Substitutions in a nanobody modelled against a DUF2969 protein

The target was a DUF2969 domain-containing protein from Lactiplantibacillus, and the sequence used may represent a single domain of it. The site comprised a beta strand near the N-terminus and the face of a neighbouring helix. The binder was a nanobody (VHH) of 123 residues.

Target sequence: MARKDKAISVTLNETKVNGQPVTEVLIGKQVIGQVTQVGERFEAEMVSDNQPFAHTKSFDESLQEILSAYHLHKG

Starting binder sequence: EVQLVESGGGVVQPGGSLRLSCAASGFTLSSNNMYWYRQAAGIERELIAAILSGNILVYVDSVKGRFTISRDNSENTMYLQMNSLRAEDTGLYYCARDSGGGNGGPYGGNLIWGQGTLVTVSS

Backbone model:
């Protein structure tokens, strides 16, 4: 198969909201979503929405949900 | 049978560079989400970079622009190029893999860890 040279660079900015860890997900300087840990689970939220759209057992799954939603919106 | 072996750590002056390696055996590295963590004395391990499915490169803000994650599939090895090192980068560096099933994560999922390689940044 053809080798792809495209890489998507994502930055994570860890912060706290009301003492709870929140990880902002950025492409470039733009925050596109956030991941919040709730107990043993993670919740994904797009910056354009005010509530989570996915609940996952891992951080990386929530991150990929955000990235997938971002790509569908862009394309 | 699944094994991760980190190497490349050492002592370096502030502003210096190091390249860490994570040699994988027992699985195909490119078929798994792979992570770099570090642990400074007295604190929990923290995620610093990852390479995920779809060639997605992830960095925490504190290392963005200084660290570069990569892999060499023919060597089944992941790398972390660390430039512009600071004293705050001192710590034990671990590579990690999902345990399978896609439910692992940097904050307490079932990760498979290497033994770590020590990086000391001091003048």
């Amino acid at each position: 198969m053809a080798r792809k040279d495209k890489a998507i660079s994502v930055t994570l900015n860890e912060t706290k909201v009301n003492g709870q860890p929140v990880t902002e997900v950025l492409i470039g300087k733009q925050v596109i979503g956030q991941v919040t840990q709730v107990g043993e689970r993670f919740e994904a939220e797009m910056v354009s929405d005010n509530q989570p759209f996915a609940h996952t057992k891992s951080f990386d799954e929530s991150l990929q949900e955000i990235l997938s939603a971002y790509h569908l919106h862009k394309g | 049978e699944v094994q991760l072996v980190e190497s490349g750590g050492g002592v370096v002056q502030p502003g210096g560079s190091l390249r860490l390696s994570c040699a994988a055996s027992g699985f195909t590295l490119s078929s798994n989400n792979m992570y770099w963590y570090r642990q400074a004395a007295g604190i929990e391990r923290e995620l610093i970079a990852a390479i995920l499915s779809g060639n997605i490169l992830v960095y925490v803000d504190s290392v963005k622009g200084r660290f570069t994650i990569s892999r060499d599939n023919s060597e089944n090895t992941m790398y972390l190029q660390m430039n512009s090192l600071r004293a705050e980068d001192t710590g034990l560096y671990y590579c990690a893999r999902d345990s399978g099933g896609g439910n692992g994560g940097p904050y307490g999922g079932n990760l498979i860890w290497g033994q770590g390689t020590l990086v000391t940044v001091s003048s």

Numbering is sequential along each chain and follows no antibody scheme. All structures and outcomes were computed predictions, and none was confirmed by experiment.

In the starting design, binder N55, L57 and Y59 in CDR2 and framework residue D61 paired through their backbones with target strand residues I8, V10 and L12. CDR1 met target D60 on the helix, and CDR3 rested against target F59.

1. The first design combined N33Y in CDR1 with G104K and P106M in CDR3. Binder N33 had hydrogen-bonded to target D60, G104 had grazed target S58, F59 and D60, and P106 had rested on F59. Introducing all three improved predicted binding, and this became the working design. Y33 lay against D60, K104 only brushed F59 and D60, and M106 kept the F59 contact. Flexible methionine may fit that aromatic ring better than proline, but no single substitution could be credited.

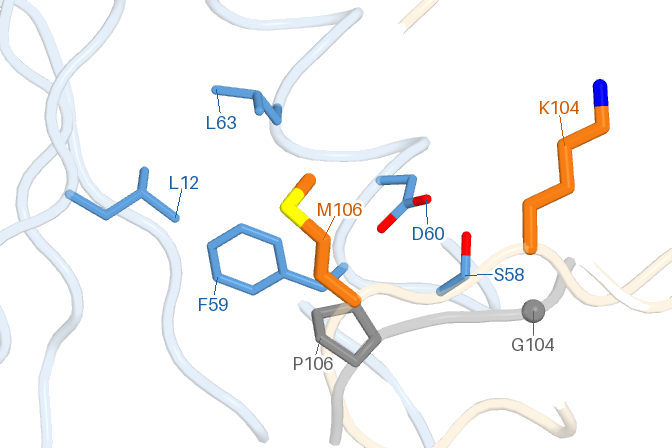
P106M and G104K near target S58, F59 and D60, with old side chains in gray, new ones in orange and target residues in blue. Dashes in these pictures mark polar contacts in a single prediction; the discussion ignores those that don't recur across predictions.

2. Y35R replaced a CDR1 tyrosine that lay against target D60 and hydrogen-bonded to it. Carrying Y35R, the binder was predicted to attach less firmly than the working design, so tyrosine stayed. R35 formed a salt bridge with D60, but binder D98 also came close to that like-charged residue. Repulsion and the loss of ring packing may have outweighed the new charge pair.

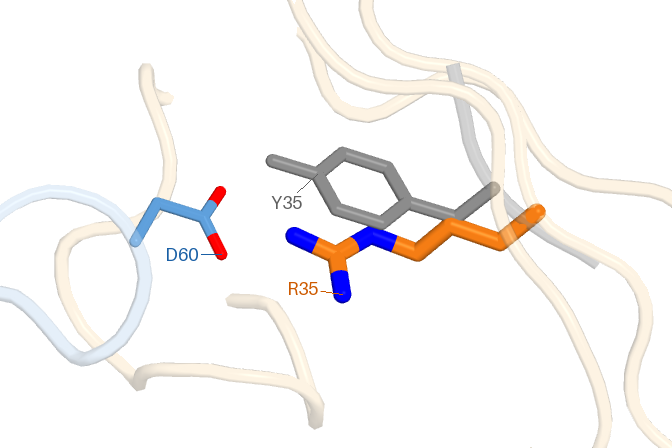
Y35R beside target D60.

3. V58L lengthened a CDR2 side chain in contact with target L12. Compared with the working design, it produced looser predicted binding and was dropped. L58 still met L12, while binder I56 gained contact with target V10 and binder Y107 a hydrogen bond to target T23. These contacts did not explain the decline, although valine's preference for strand conformations may have mattered.

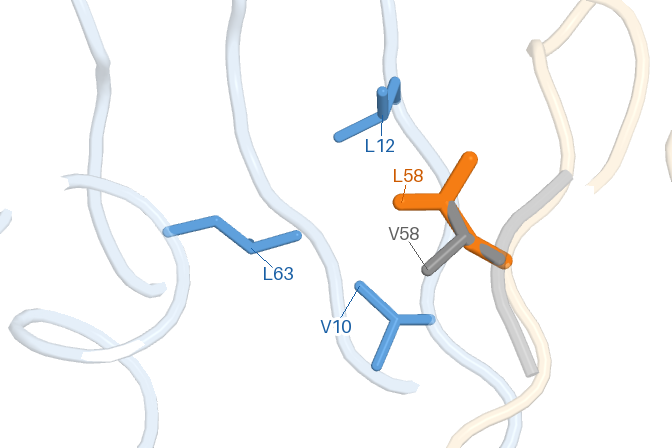
V58L among target V10, L12 and L63.

4. M106Y placed an aromatic ring in CDR3 where methionine had lain against target F59. Versus the working design, this variant was predicted to bind far more weakly, and methionine was retained. Y106 touched target L12 and F59 and hydrogen-bonded to target E14. Binder K104 gained a salt bridge with target E40, while binder D98 approached target D60. The rigid ring may have shifted the loop unfavorably, bringing those acids together despite the added contacts.

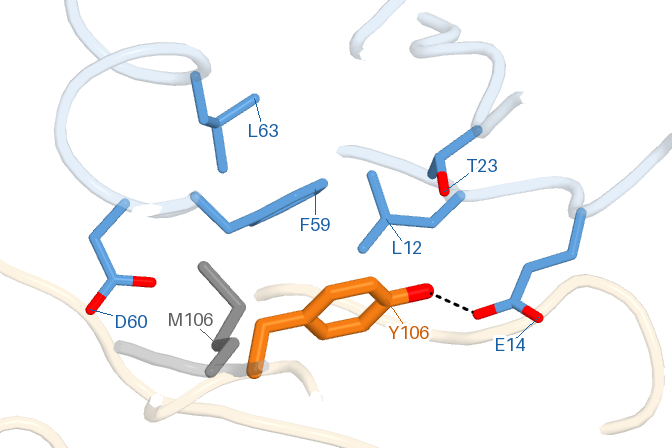
M106Y with target L12, E14, F59 and D60.

5. This design joined S53Y in CDR2 to G105H and M106V in CDR3. Binder S53 had hydrogen-bonded to target Q64, G105 had made a backbone hydrogen bond to target D60, and M106 had contacted target F59. Their introduction brought a large decline in predicted binding, and none was kept. The variant could not be placed reliably on the target, so the loss could not be traced to particular contacts.

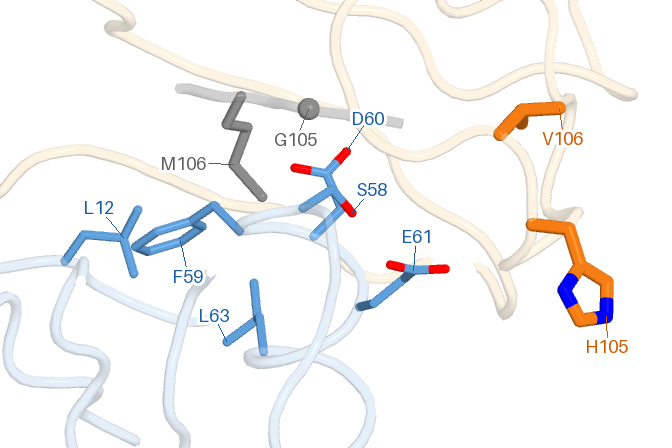
M106V and G105H, overlaid on the earlier design's pose, near target S58, F59 and D60.

6. I56Y altered a CDR2 residue that leaned on target L67. With I56Y, the binder was expected to hold about as firmly as the working design, which remained unchanged. Y56 reached target I8, V10 and L67 and hydrogen-bonded to the L67 backbone, but binder Y33 lost its contact with target D60. The position apparently had room for a ring, with gains and losses perhaps cancelling.

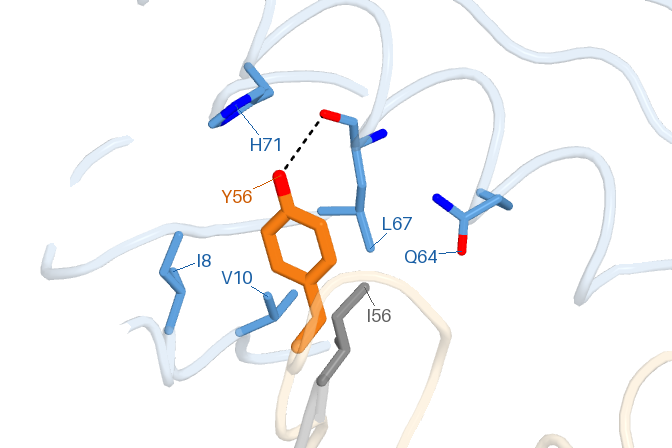
I56Y with target I8, V10 and L67.

7. Y59H changed a CDR2 residue whose backbone paired with target V10 and L12. Relative to the working design, it gave tighter predicted binding and was carried forward. H59 made the same backbone hydrogen bonds, so the contacts offered no explanation. A smaller ring may simply sit more easily beside the target strand.

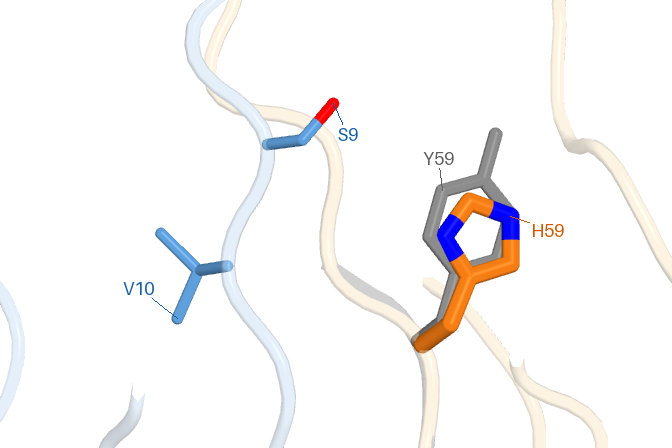
Y59H beside target S9 and V10.

8. G105R put a long, positive side chain on a CDR3 glycine that was then only in light contact with target D60. Set against the working design, the variant bound far more weakly in the prediction and was discarded. R105 found no consistent partner on the target, despite the acid near its original position. The loop may need the small size or backbone freedom of glycine here.

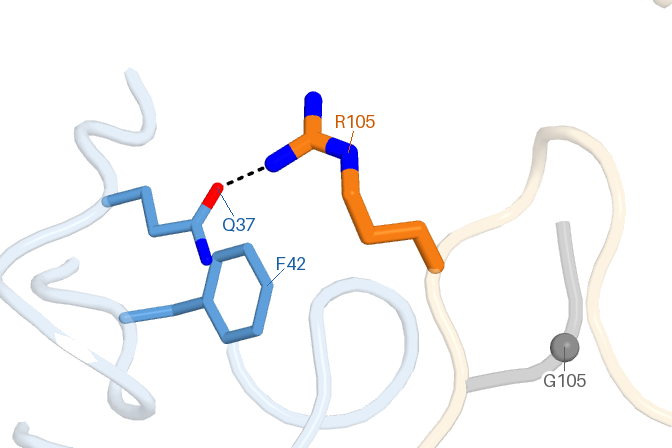
G105R with target Q37 and F42, the previous binder overlaid on the new pose.

9. Y33L exchanged the CDR1 ring lying against target D60 for an aliphatic side chain. Introducing it yielded essentially no shift in predicted binding, and the working design kept tyrosine. L33 still contacted D60, although the hydrogen bond from binder S53 to target Q64 was lost. Packing at this position seemed not to require an aromatic ring.

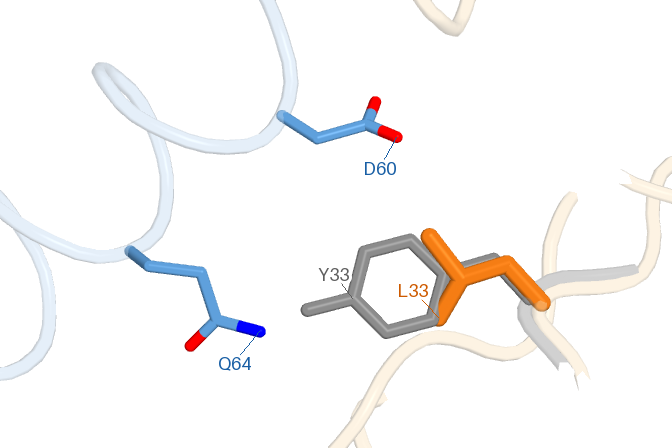
Y33L near target D60 and Q64.

10. G105H, this time alone, replaced the CDR3 glycine that grazed target D60. The binder carrying it was predicted to attach less firmly than the working design, so glycine stayed. H105 made only glancing contact with target K57 and S58. As with arginine, a side chain probably disturbed the loop's approach to the helix and offered little in return.

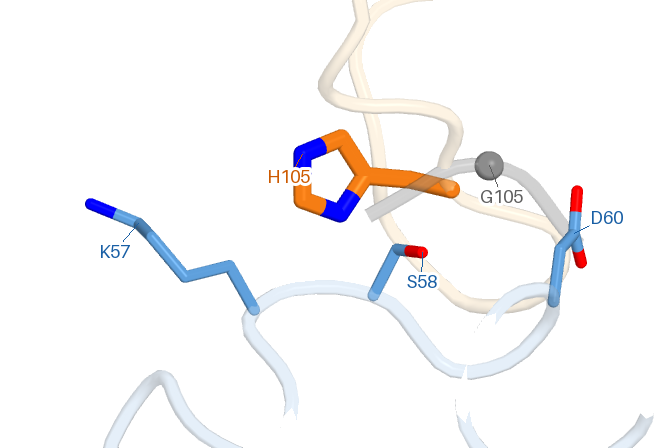
G105H near target K57, S58 and D60.

11. I56N, V58Y and M106Y were made together. In CDR2, I56 had contacted target I8 and L67, and V58 target L12. In CDR3, M106 had lain against target F59 and D60, with a backbone hydrogen bond to the latter. Compared with the working design, the combination produced far looser predicted binding and was set aside. No dependable binding geometry emerged. M106Y had been costly alone, and disturbing the nonpolar CDR2 contacts may have added to the damage.

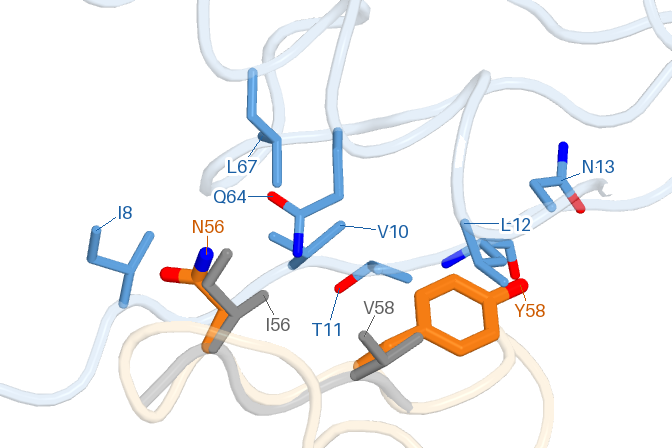
V58Y and I56N, overlaid on the earlier design's pose, with target I8, V10, L12 and L67.

12. This design combined Y33R, V58W and M106H, one in each CDR. Binder Y33 had touched target D60, V58 target L12, and M106 target F59 and D60, including its backbone hydrogen bond. Versus the working design, the variant was computed to bind much more weakly and was not adopted. Its placement was too uncertain to assign contacts. Crowding at position 58 and a ring at 106 were plausible causes, but neither was isolated here.

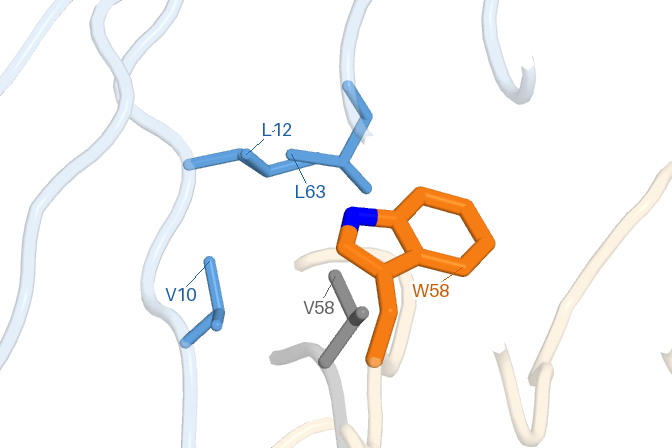
V58W with target V10, L12 and L63.

13. H59W enlarged the CDR2 residue paired with the backbone of target V10 and L12. Introducing it led to a steep decline in predicted binding, and histidine was retained. W59 preserved the pairing, so the contacts again left the result unexplained. The order of histidine, then tyrosine, then tryptophan suggested a growing penalty for ring size.

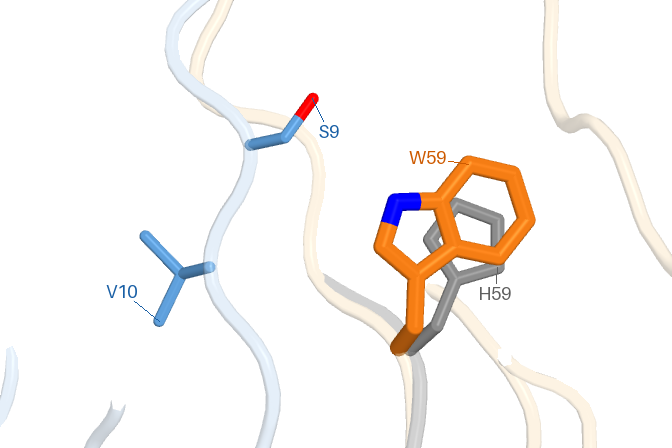
H59W beside target S9 and V10.

14. Y107W replaced a CDR3 tyrosine that rested against target L12 and F59. With tryptophan there, the binder was expected to hold less firmly than the working design, and the substitution was dropped. W107 contacted target F42 and F59, and binder Y33 gained a hydrogen bond to target Q64. Tyrosine may fit this surface better, and its hydroxyl probably supplied the hydrogen bond to target E14 seen in some of the models.

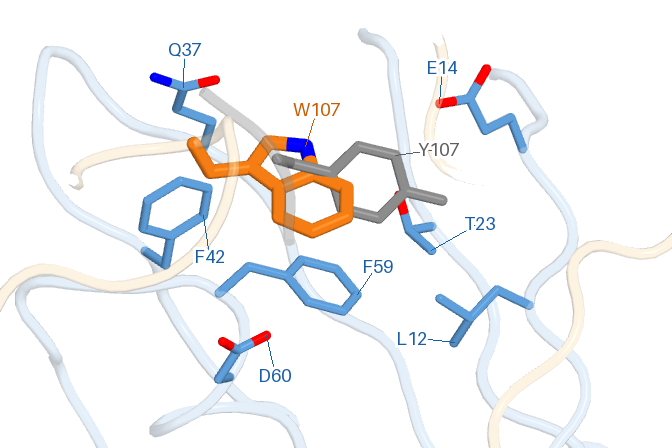
Y107W among target L12, E14, F42 and F59.

15. K104G restored the starting glycine in CDR3, removing a lysine that only skimmed target K57 and S58. In comparison with the working design, it produced tighter predicted binding and was carried forward. G104 itself lightly touched target S58 and D60, while neighbouring binder G105 regained its backbone hydrogen bond to D60. Added flexibility probably let the loop settle against the helix, and removing a positive charge near target K57 may have helped.

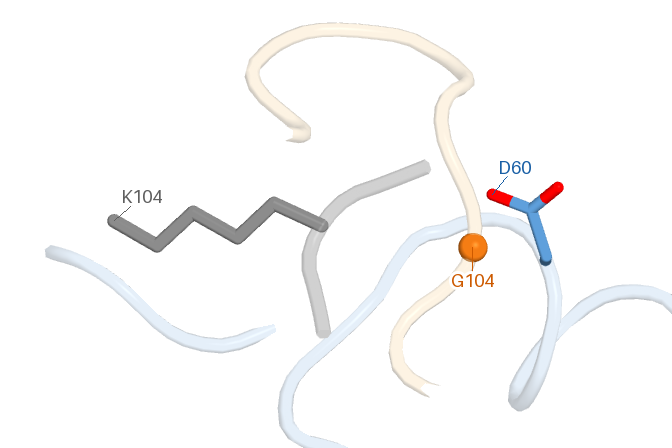
K104G near target D60, the previous binder overlaid on the new pose.

16. G105K replaced the CDR3 glycine whose backbone now hydrogen-bonded to target D60. Against the working design, this variant was predicted to bind far more weakly and was rejected. K105 made no lasting contact with the target. The hydrogen bonds from the binder M106 backbone to target D60 and from binder Y107 to target E14 also disappeared, suggesting that the side chain displaced the adjoining stretch of loop.

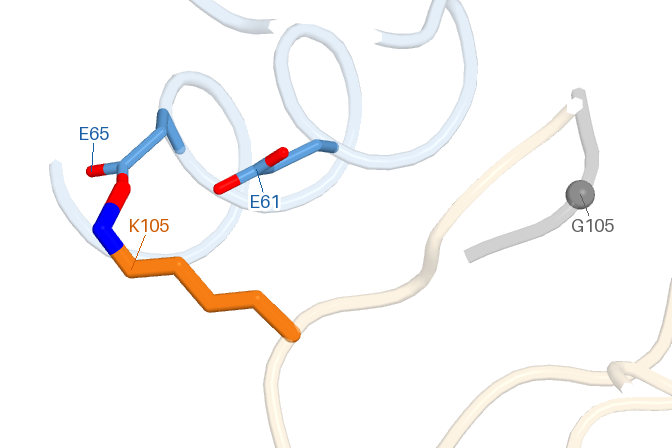
G105K with target E61 and E65, the previous binder overlaid on the new pose.

Design 15 ranked best overall. It differed from the start by N33Y, Y59H and P106M, its predicted binding was far better, and its interface was modelled with confidence.

Final binder sequence: EVQLVESGGGVVQPGGSLRLSCAASGFTLSSNYMYWYRQAAGIERELIAAILSGNILVHVDSVKGRFTISRDNSENTMYLQMNSLRAEDTGLYYCARDSGGGNGGMYGGNLIWGQGTLVTVSS

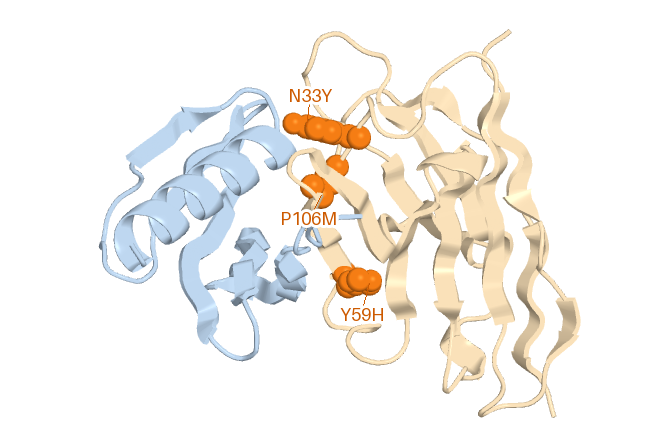
The whole final complex, with the target in pale blue, the binder in pale orange and the side chains that differ from the start as orange spheres.

Along the target strand, the predictions favored backbone pairing by binder N55, L57, H59 and D61 with target I8, V10 and L12, supported by framework K64 at target T11 and G28. Side chains mattered even where that pairing persisted. Histidine was preferred to larger rings at binder position 59, and compact valine to leucine at 58, against target L12. Binder position 56 accepted either isoleucine or tyrosine against target I8 and L67.

At the helix, the predictions favored meeting target D60 with neutral hydrogen bonds from binder Y35 and the backbone of G105 and M106, with tyrosine or leucine at position 33 and S53 bonded to target Q64. Target F59 was best covered by binder M106 and Y107, the latter also reaching target E14, on a loop with glycine at 104 and 105. The changes to avoid were positive side chains at binder positions 35, 104 and 105, despite the nearby acid, and added bulk at 58, 59, 105, 106 and 107.